A glutamate on one of the target's helices is the most distinctive residue of this site: a negative charge beside a largely nonpolar patch of methionine, leucine and alanine. The target is an antitoxin Xre/MbcA/ParS-like toxin-binding domain-containing protein from an unclassified Halomonas, possibly just one domain of it. The binder is a 116-residue nanobody.

Target sequence: MAPNEKRSDLLKALEGSFRRFDEPCTPVLDLDDTADRASMMLLAEISDDWRLSNGEVIALLGSMPIPPLSVEQRERILELSRLHYYLGILYEPGMCREWIRRRMPLFDGRSLIESAIIDSTAVRYAMGRVLALINGDFS

Starting nanobody: EVQLQASGGGLVQAGGSLRLSCAASRSDSIILLMGWYRQAPGKQRELVASITFSGYAYYPDSVKGRFAISRDNAENTVYLQMNSLKPEDTAVYYCNTLLSDGREFWGQGTQVTVSS

A model of the two together, with the target as the first chain:
Amino acid sequence: MAPNEKRSDLLKALEGSFRRFDEPCTPVLDLDDTADRASMMLLAEISDDWRLSNGEVIALLGSMPIPPLSVEQRERILELSRLHYYLGILYEPGMCREWIRRRMPLFDGRSLIESAIIDSTAVRYAMGRVLALINGDFS
Amino acid sequence: EVQLQASGGGLVQAGGSLRLSCAASRSDSIILLMGWYRQAPGKQRELVASITFSGYAYYPDSVKGRFAISRDNAENTVYLQMNSLKPEDTAVYYCNTLLSDGREFWGQGTQVTVSS
């Protein structure tokens, strides 16, 4: 599937729910399941620190995580949480918020959020590159 | 593996206070989330408070305003300050951790008993 076609379809879906997509993400935390609550706590932290909208969460995770969560959804939140942690080592909060939205050669001229719309591995790739910077390793 | 050592439980009269602490052993993985749960006899374990690495905290309504969670990242220790205690707060309190690799660890629990 061509990247521009996949991106266009996703953007149309986001526009269909535009009002809610632009609102801040406020994850539900009053849950009975311990593993789901833990994942949603991490998402709430990340959403608050990065000032994420619902649309940006969908872009980064591939879907809106609505409990009960699948194993895959929990793993994607954990991946995002690792990126959040390591970015905070490199940058102060304002720069972290800019970094996730800034277009960079690292993402072929897109931002992380834009890349995540068309590439489900974008967060994992970003985390690996950020970790390499922290460790002084380039490969 | 992370070993969790909880302390600070005991017997207290209603209206009193207790401070729980739970120290986690060192790990190569980051402790992303630390929390306190409680379980009274015949009841399901329930969340009391949780806190992320950056200090984002959550409380259910039953304890909000009475309990305060905090953590010391340098010492891998989480605290629970419990004020205005009620008999219904009587339970075994467990701390837990979620690590950056997805593993979860639990402490053995500490008894809190609130007498009327």

All structures and effects here are model predictions, untested by experiment. Numbering is sequential along each chain, not an antibody scheme.

That glutamate, Glu45, initially accepts hydrogen bonds from the nanobody's CDR2. CDR1 lies against the target's Ala38, Met41, Leu42, Tyr85 and Tyr86, CDR3 reaches Arg82, and the framework meets Thr34 and Arg37. Substitutions are always in the nanobody, and each mutant is built from and compared with the incumbent, the best design so far.

## Mutant 1: F53Y

F53Y adds a hydroxyl to CDR2's Phe53, which rests against the target's Tyr85. Predicted binding is essentially unchanged, so the starting design stays. Tyr53 keeps that contact and hydrogen-bonds to the target's His84 and Tyr85 backbone, while the nanobody's Ser50 settles against Met41. The new bonds may only repay the cost of taking water away from these polar groups.

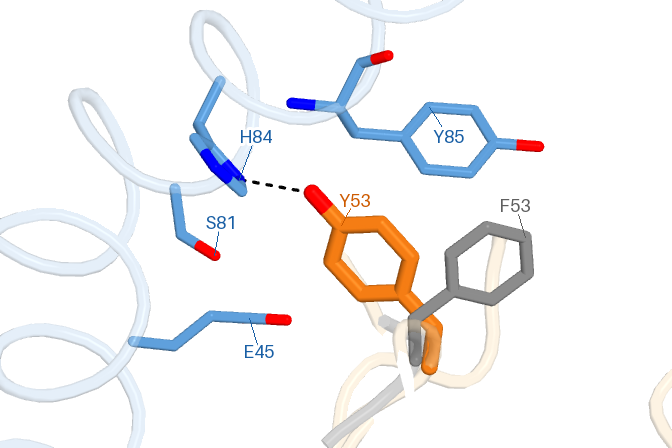
F53Y beside the target's Glu45, His84 and Tyr85, with the old side chain gray, the new one orange and target residues blue. Throughout, dashed lines are the polar contacts of just the one model drawn; some don't hold up in repeat predictions, and the text doesn't count them.

## Mutant 2: Y56S and Y58H

Two CDR2 tyrosines change together. Tyr56 covers the target's Met41, Ala44, Glu45 and Asp48, and Tyr58 lies on Leu29 and Met41. With Y56S and Y58H, the nanobody is expected to be a much weaker binder. It has no reliable modelled position on the target. Smaller, more polar side chains probably leave Met41 poorly covered, though their effects cannot be separated.

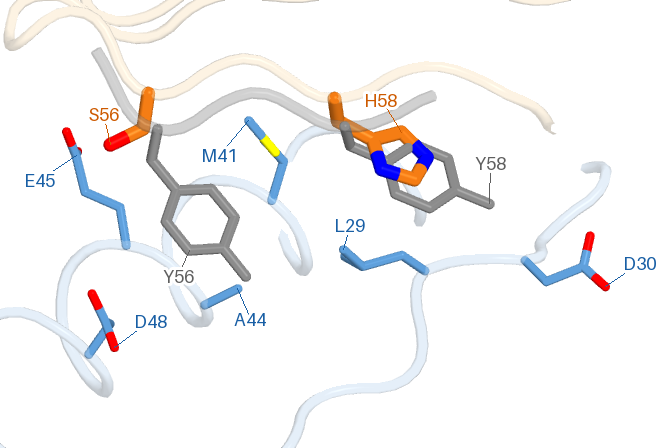
Y56S and Y58H near the target's Leu29, Met41, Ala44 and Glu45.

## Mutant 3: T52K and L98F

T52K replaces the CDR2 threonine that sits against the target's Glu45 and hydrogen-bonds to it. L98F enlarges a CDR3 leucine that only grazes Ala38 and Leu42. The pair is predicted to diminish binding sharply, and the docking becomes uncertain. Lysine complements glutamate in charge but may be too long for a spot threonine fills at close range. Neither substitution is tested alone.

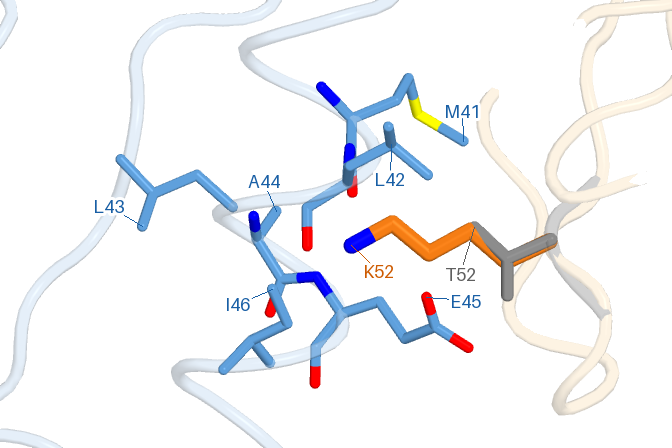
T52K laid onto the earlier pose, near the target's Met41, Leu42 and Glu45.

## Mutant 4: S50L

Ser50 in CDR2 just brushes the target's Met41, and S50L makes it larger and nonpolar. The mutant is expected to bind about as well as the incumbent, which stays. Leu50 packs on Met41, and the nanobody's Leu32 and Leu33 pick up the target's Ser81 and Leu42, respectively. However, CDR3's Ser100 loses its backbone hydrogen bond to Arg82, so gains and losses may cancel.

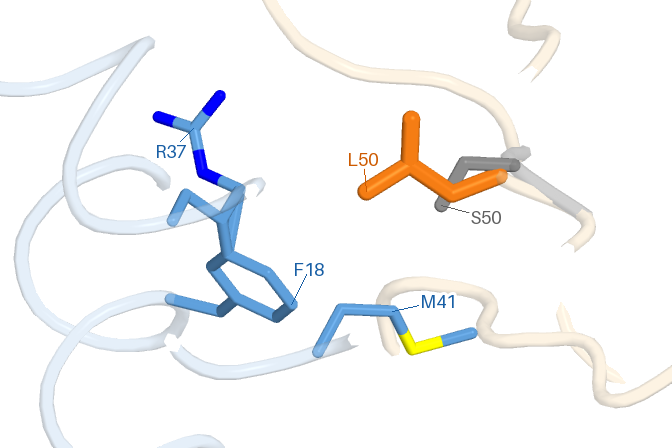
S50L by the target's Phe18, Arg37 and Met41, with the old binder laid onto the new pose.

## Mutant 5: T52R and S54R

T52R and S54R put arginine at both CDR2 positions that hydrogen-bond to the target's Glu45. A far weaker binder is predicted. No convincing complex emerges. Positive charge evidently is not enough, perhaps because short hydroxyl side chains let the loop approach the carboxylate closely and arginines crowd it away.

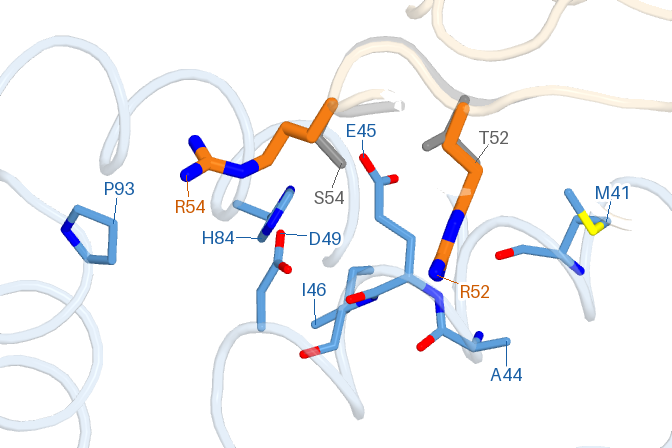
T52R and S54R laid onto the earlier pose, around the target's Met41, Glu45 and Asp49.

## Mutant 6: F53Y and S54D

F53Y returns at the contact with the target's Tyr85, joined by S54D, which replaces a serine bonded to Glu45 through both backbone and side chain. Together they are predicted to diminish binding severely, leaving no dependable pose. Since F53Y alone is neutral, suspicion falls on aspartate, which removes a hydroxyl donor and sets a negative charge beside Glu45.

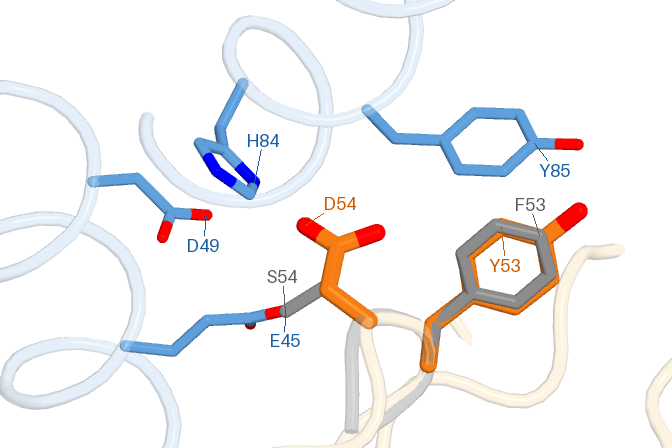
F53Y and S54D laid onto the earlier pose, near the target's Glu45, Asp49 and Tyr85.

## Mutant 7: Y56D

Y56D alone swaps the CDR2 ring spanning the target's Met41, Ala44, Glu45 and Asp48 for a short acid. This mutant is expected to be a far weaker binder, and its placement is unresolved. Aspartate likely gives up the ring's broad packing while also repelling Glu45 and Asp48.

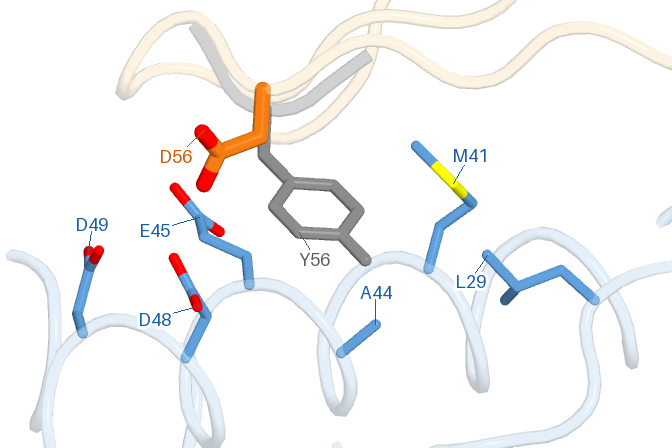
Y56D laid onto the earlier pose, facing the target's Met41, Glu45 and Asp48.

## Mutant 8: F53W and G102R

F53W enlarges the ring on the target's Tyr85, while G102R adds a long, charged side chain where CDR3 passes lightly over Leu78. Predicted binding falls steeply. Without a trustworthy pose, the cause stays open: either side chain could crowd the interface, and losing glycine could restrict the loop's shape.

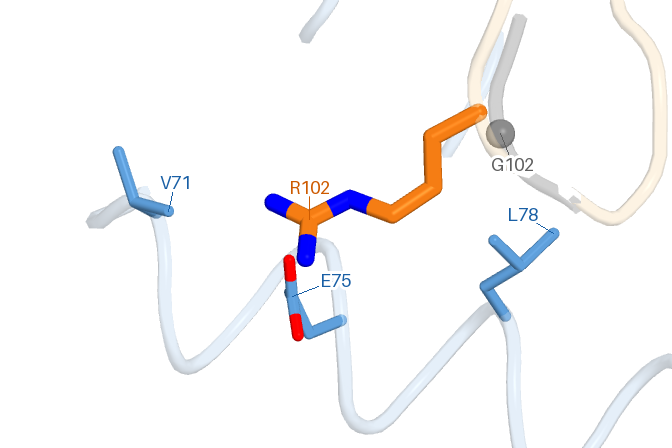
G102R laid onto the earlier pose, near the target's Val71, Glu75 and Leu78.

## Mutant 9: L98V

L98V shortens the CDR3 leucine that lightly touches the target's Ala38 and Leu42. The substitution is predicted to diminish binding greatly, with no well-defined docking. Such faint contacts do not explain so large a loss. Valine may fall short of the helix, or its branching near the backbone may disturb CDR3.

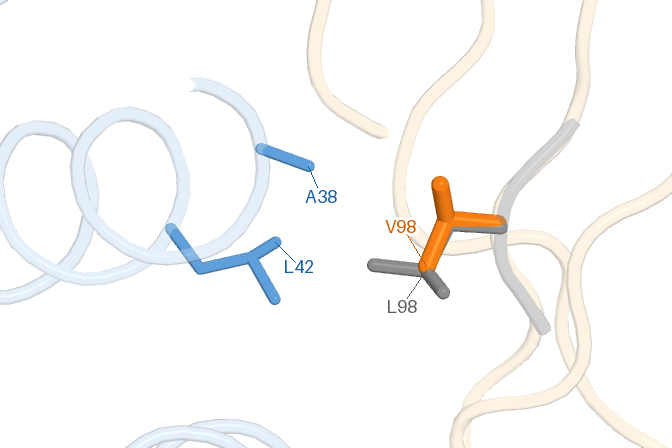
L98V laid onto the earlier pose, opposite the target's Ala38 and Leu42.

## Mutant 10: Y56Q and S100T

Y56Q removes the ring over the target's Met41, Ala44, Glu45 and Asp48. S100T adds a methyl to the CDR3 serine that touches Arg82 and forms a backbone hydrogen bond with it. Expect a much weaker binder, says the prediction, which offers no firm pose. Every replacement of Tyr56 so far accompanies a large loss, suggesting its flat surface matters, although Thr100 may contribute here.

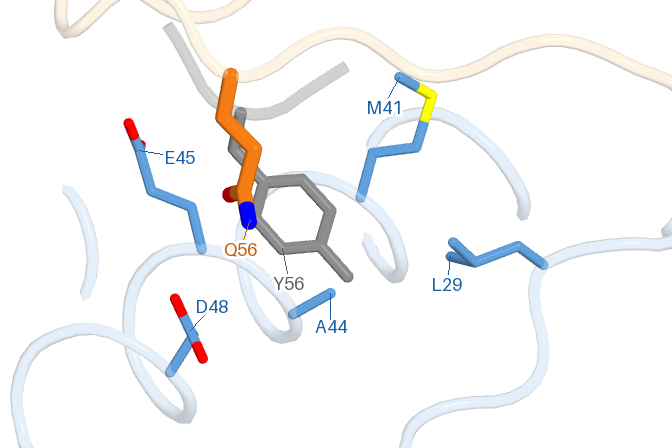
Y56Q near the target's Met41, Ala44, Glu45 and Asp48.

## Mutant 11: L33V and F53W

L33V trims the CDR1 leucine lying on the target's Ala38 and Met41, and F53W enlarges the CDR2 ring on Tyr85. The combination is predicted to boost binding greatly and becomes the incumbent.

The nanobody shifts. Val33 now meets the target's Ala38 and Leu42, and Trp53 spans His84 and Tyr85. The nanobody's Leu32 gains Ser81, Ser50 gains Met41 and Thr52 gains Leu42, while Tyr56 leaves Ala44 and Asp48 and Tyr58 leaves Leu29. A smaller residue beside a broader ring may allow closer seating, but neither earns the credit alone. Tryptophan's presence here also suggests that mutant 8 suffers from G102R or from lacking Val33.

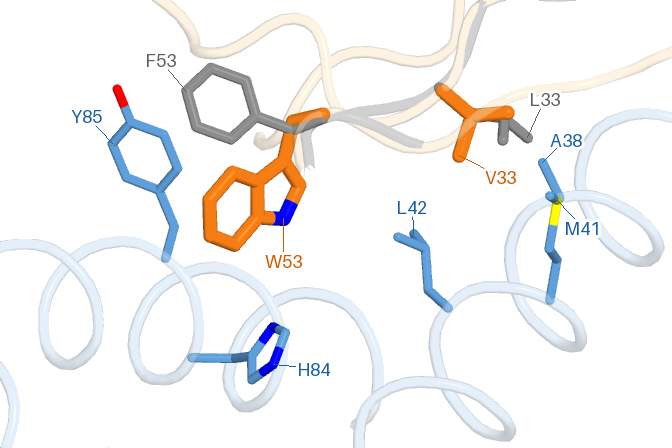
L33V and F53W by the target's Ala38, Leu42, His84 and Tyr85, with the old binder laid onto the new pose.

## Mutant 12: Y58L

In the shifted pose, CDR2's Tyr58 leans on the target's Arg37. Y58L makes it a compact aliphatic residue. The result is expected to be a stronger binder, so Leu58 is carried forward with Val33 and Trp53. Leucine packs on the target's Leu29 and Met41, and the framework's Tyr37 gains a hydrogen bond to Arg37. It probably fits this nonpolar patch better while freeing room around the arginine.

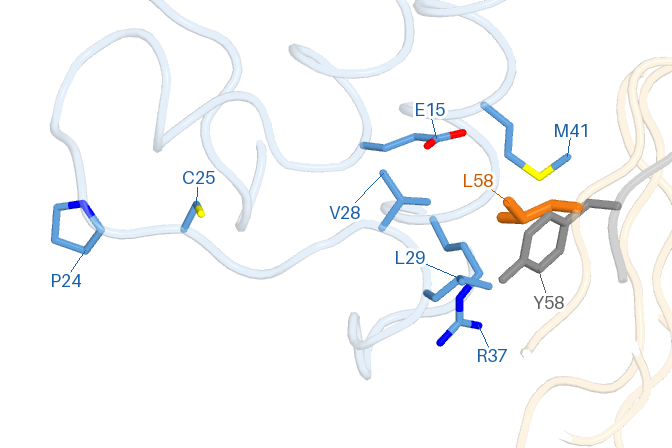
Y58L among the target's Val28, Leu29, Arg37 and Met41.

## Mutant 13: I30Y

CDR1's Ile30 nestles against the target's Arg82, Tyr85 and Tyr86, and I30Y puts an aromatic ring there. This is predicted to diminish binding heavily. Tyr30 keeps the target's tyrosines but loses Arg82, and the pose moves. The nanobody's Leu58 trades Leu29 for Phe18, and its Tyr37 no longer bonds to Arg37. The ring seems too bulky, disturbing even distant contacts.

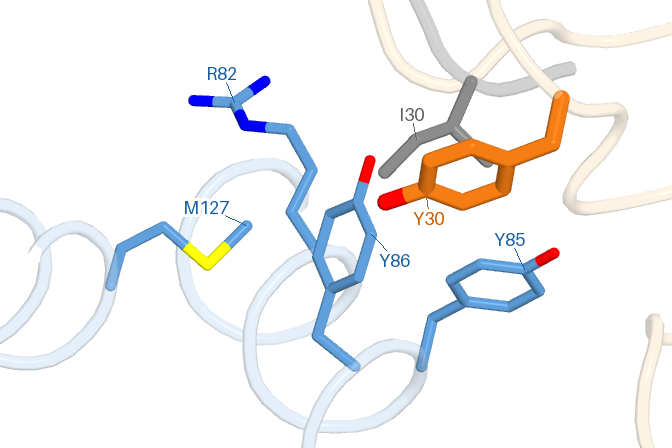
I30Y next to the target's Arg82, Tyr85 and Tyr86.

## Mutant 14: I30R

I30R gives the same isoleucine, still against the target's Arg82, Tyr85 and Tyr86, a long charged replacement. A much weaker binder is expected. Arg30 packs on Tyr85 and hydrogen-bonds to Tyr86 but lacks the Arg82 contact. The nanobody's Leu32 loses Ser81, while Leu58 picks up Leu14. Both replacements suggest a preference for compact hydrophobic packing, and repulsion from Arg82 may add a penalty here.

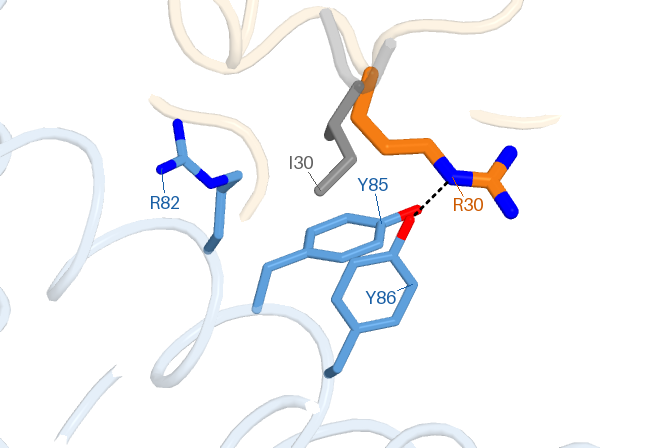
I30R next to the target's Arg82, Tyr85 and Tyr86.

## Mutant 15: G55F and L58F

G55F alters a CDR2 glycine with no consistent target contact, and L58F enlarges the leucine on the target's Leu29 and Met41. Binding is predicted to diminish substantially. Phe55 finds no lasting partner, and Phe58 retains leucine's contacts. The pose shifts, bringing Tyr56 onto the target's Ala44 but breaking the hydrogen bonds from the nanobody's Tyr37 to Arg37 and its Glu104 to Thr34. Lost glycine flexibility, extra bulk at 58, or both could be responsible.

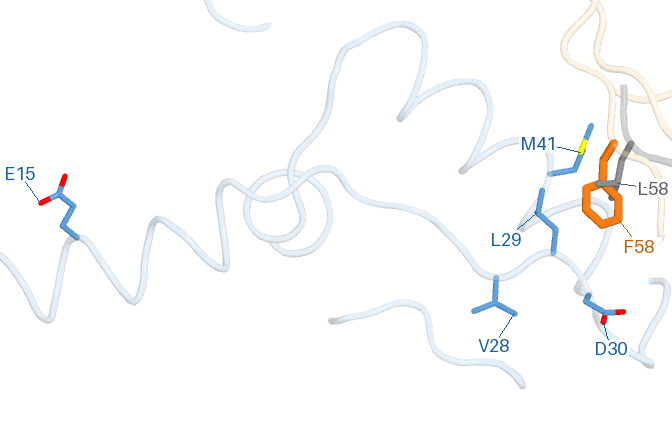
L58F near the target's Val28, Leu29 and Met41.

## Mutant 16: A57I and L98F

A57I changes a CDR2 alanine that makes no regular target contact. L98F enlarges the CDR3 leucine, now resting on the target's Ala38. The pair is predicted to boost binding, and both substitutions are kept.

Ile57 only skims Met41, whereas Phe98 spreads across the target's Ala35, Ala38, Leu42 and Leu78. The gain comes despite the nanobody's Glu104 approaching the like-charged Asp33. Filling that nonpolar surface is a plausible explanation, though Phe98 is not isolated from Ile57. Its poor showing in mutant 3 may reflect T52K or the earlier background.

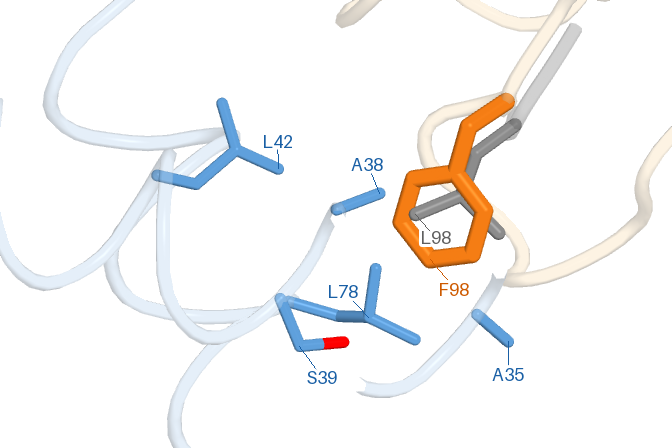
L98F among the target's Ala35, Ala38, Leu42 and Leu78.

## What this target wants

The best design overall carries L33V, F53W, A57I, Y58L and L98F. It has a confidently modelled interface and is expected to be a far stronger binder than the starting nanobody.

Final nanobody: EVQLQASGGGLVQAGGSLRLSCAASRSDSIILVMGWYRQAPGKQRELVASITWSGYILYPDSVKGRFAISRDNAENTVYLQMNSLKPEDTAVYYCNTFLSDGREFWGQGTQVTVSS

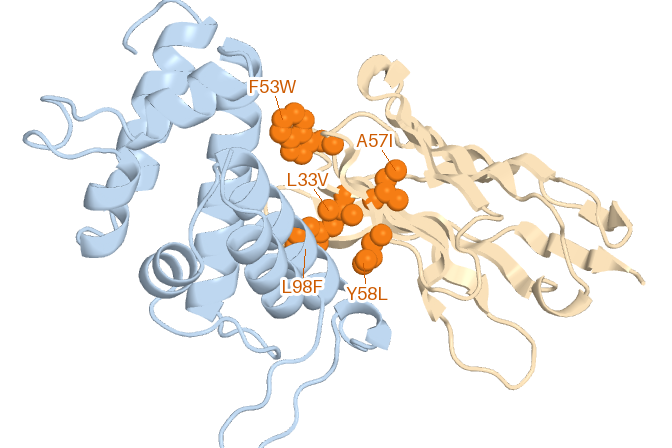
The final complex, with the target pale blue, the binder pale orange and side chains that differ from the start as orange spheres.

The predictions favor well-fitted hydrophobic side chains over the target's Ala38, Met41 and Leu42 and their neighbors. On the nanobody, that means leucine at 58 against Leu29 and Met41, valine at 33 paired with tryptophan at 53 on His84 and Tyr85, and phenylalanine at 98 in the company of Ile57. Position 30 suits compact isoleucine against Tyr85 and Tyr86, and position 56 suits a broad tyrosine ring.

The favored polar contacts come from the nanobody's small Thr52 and Ser54 to Glu45, its Tyr37 to Arg37, its Ser100 to Arg82 and its Glu104 to Thr34. The predictions argue against acids or long basic side chains facing Glu45, smaller polar residues at 56, valine at 98, and tyrosine or arginine at 30. Replacing the glycines at 55 and 102 also looks risky, though each is tested only alongside another substitution.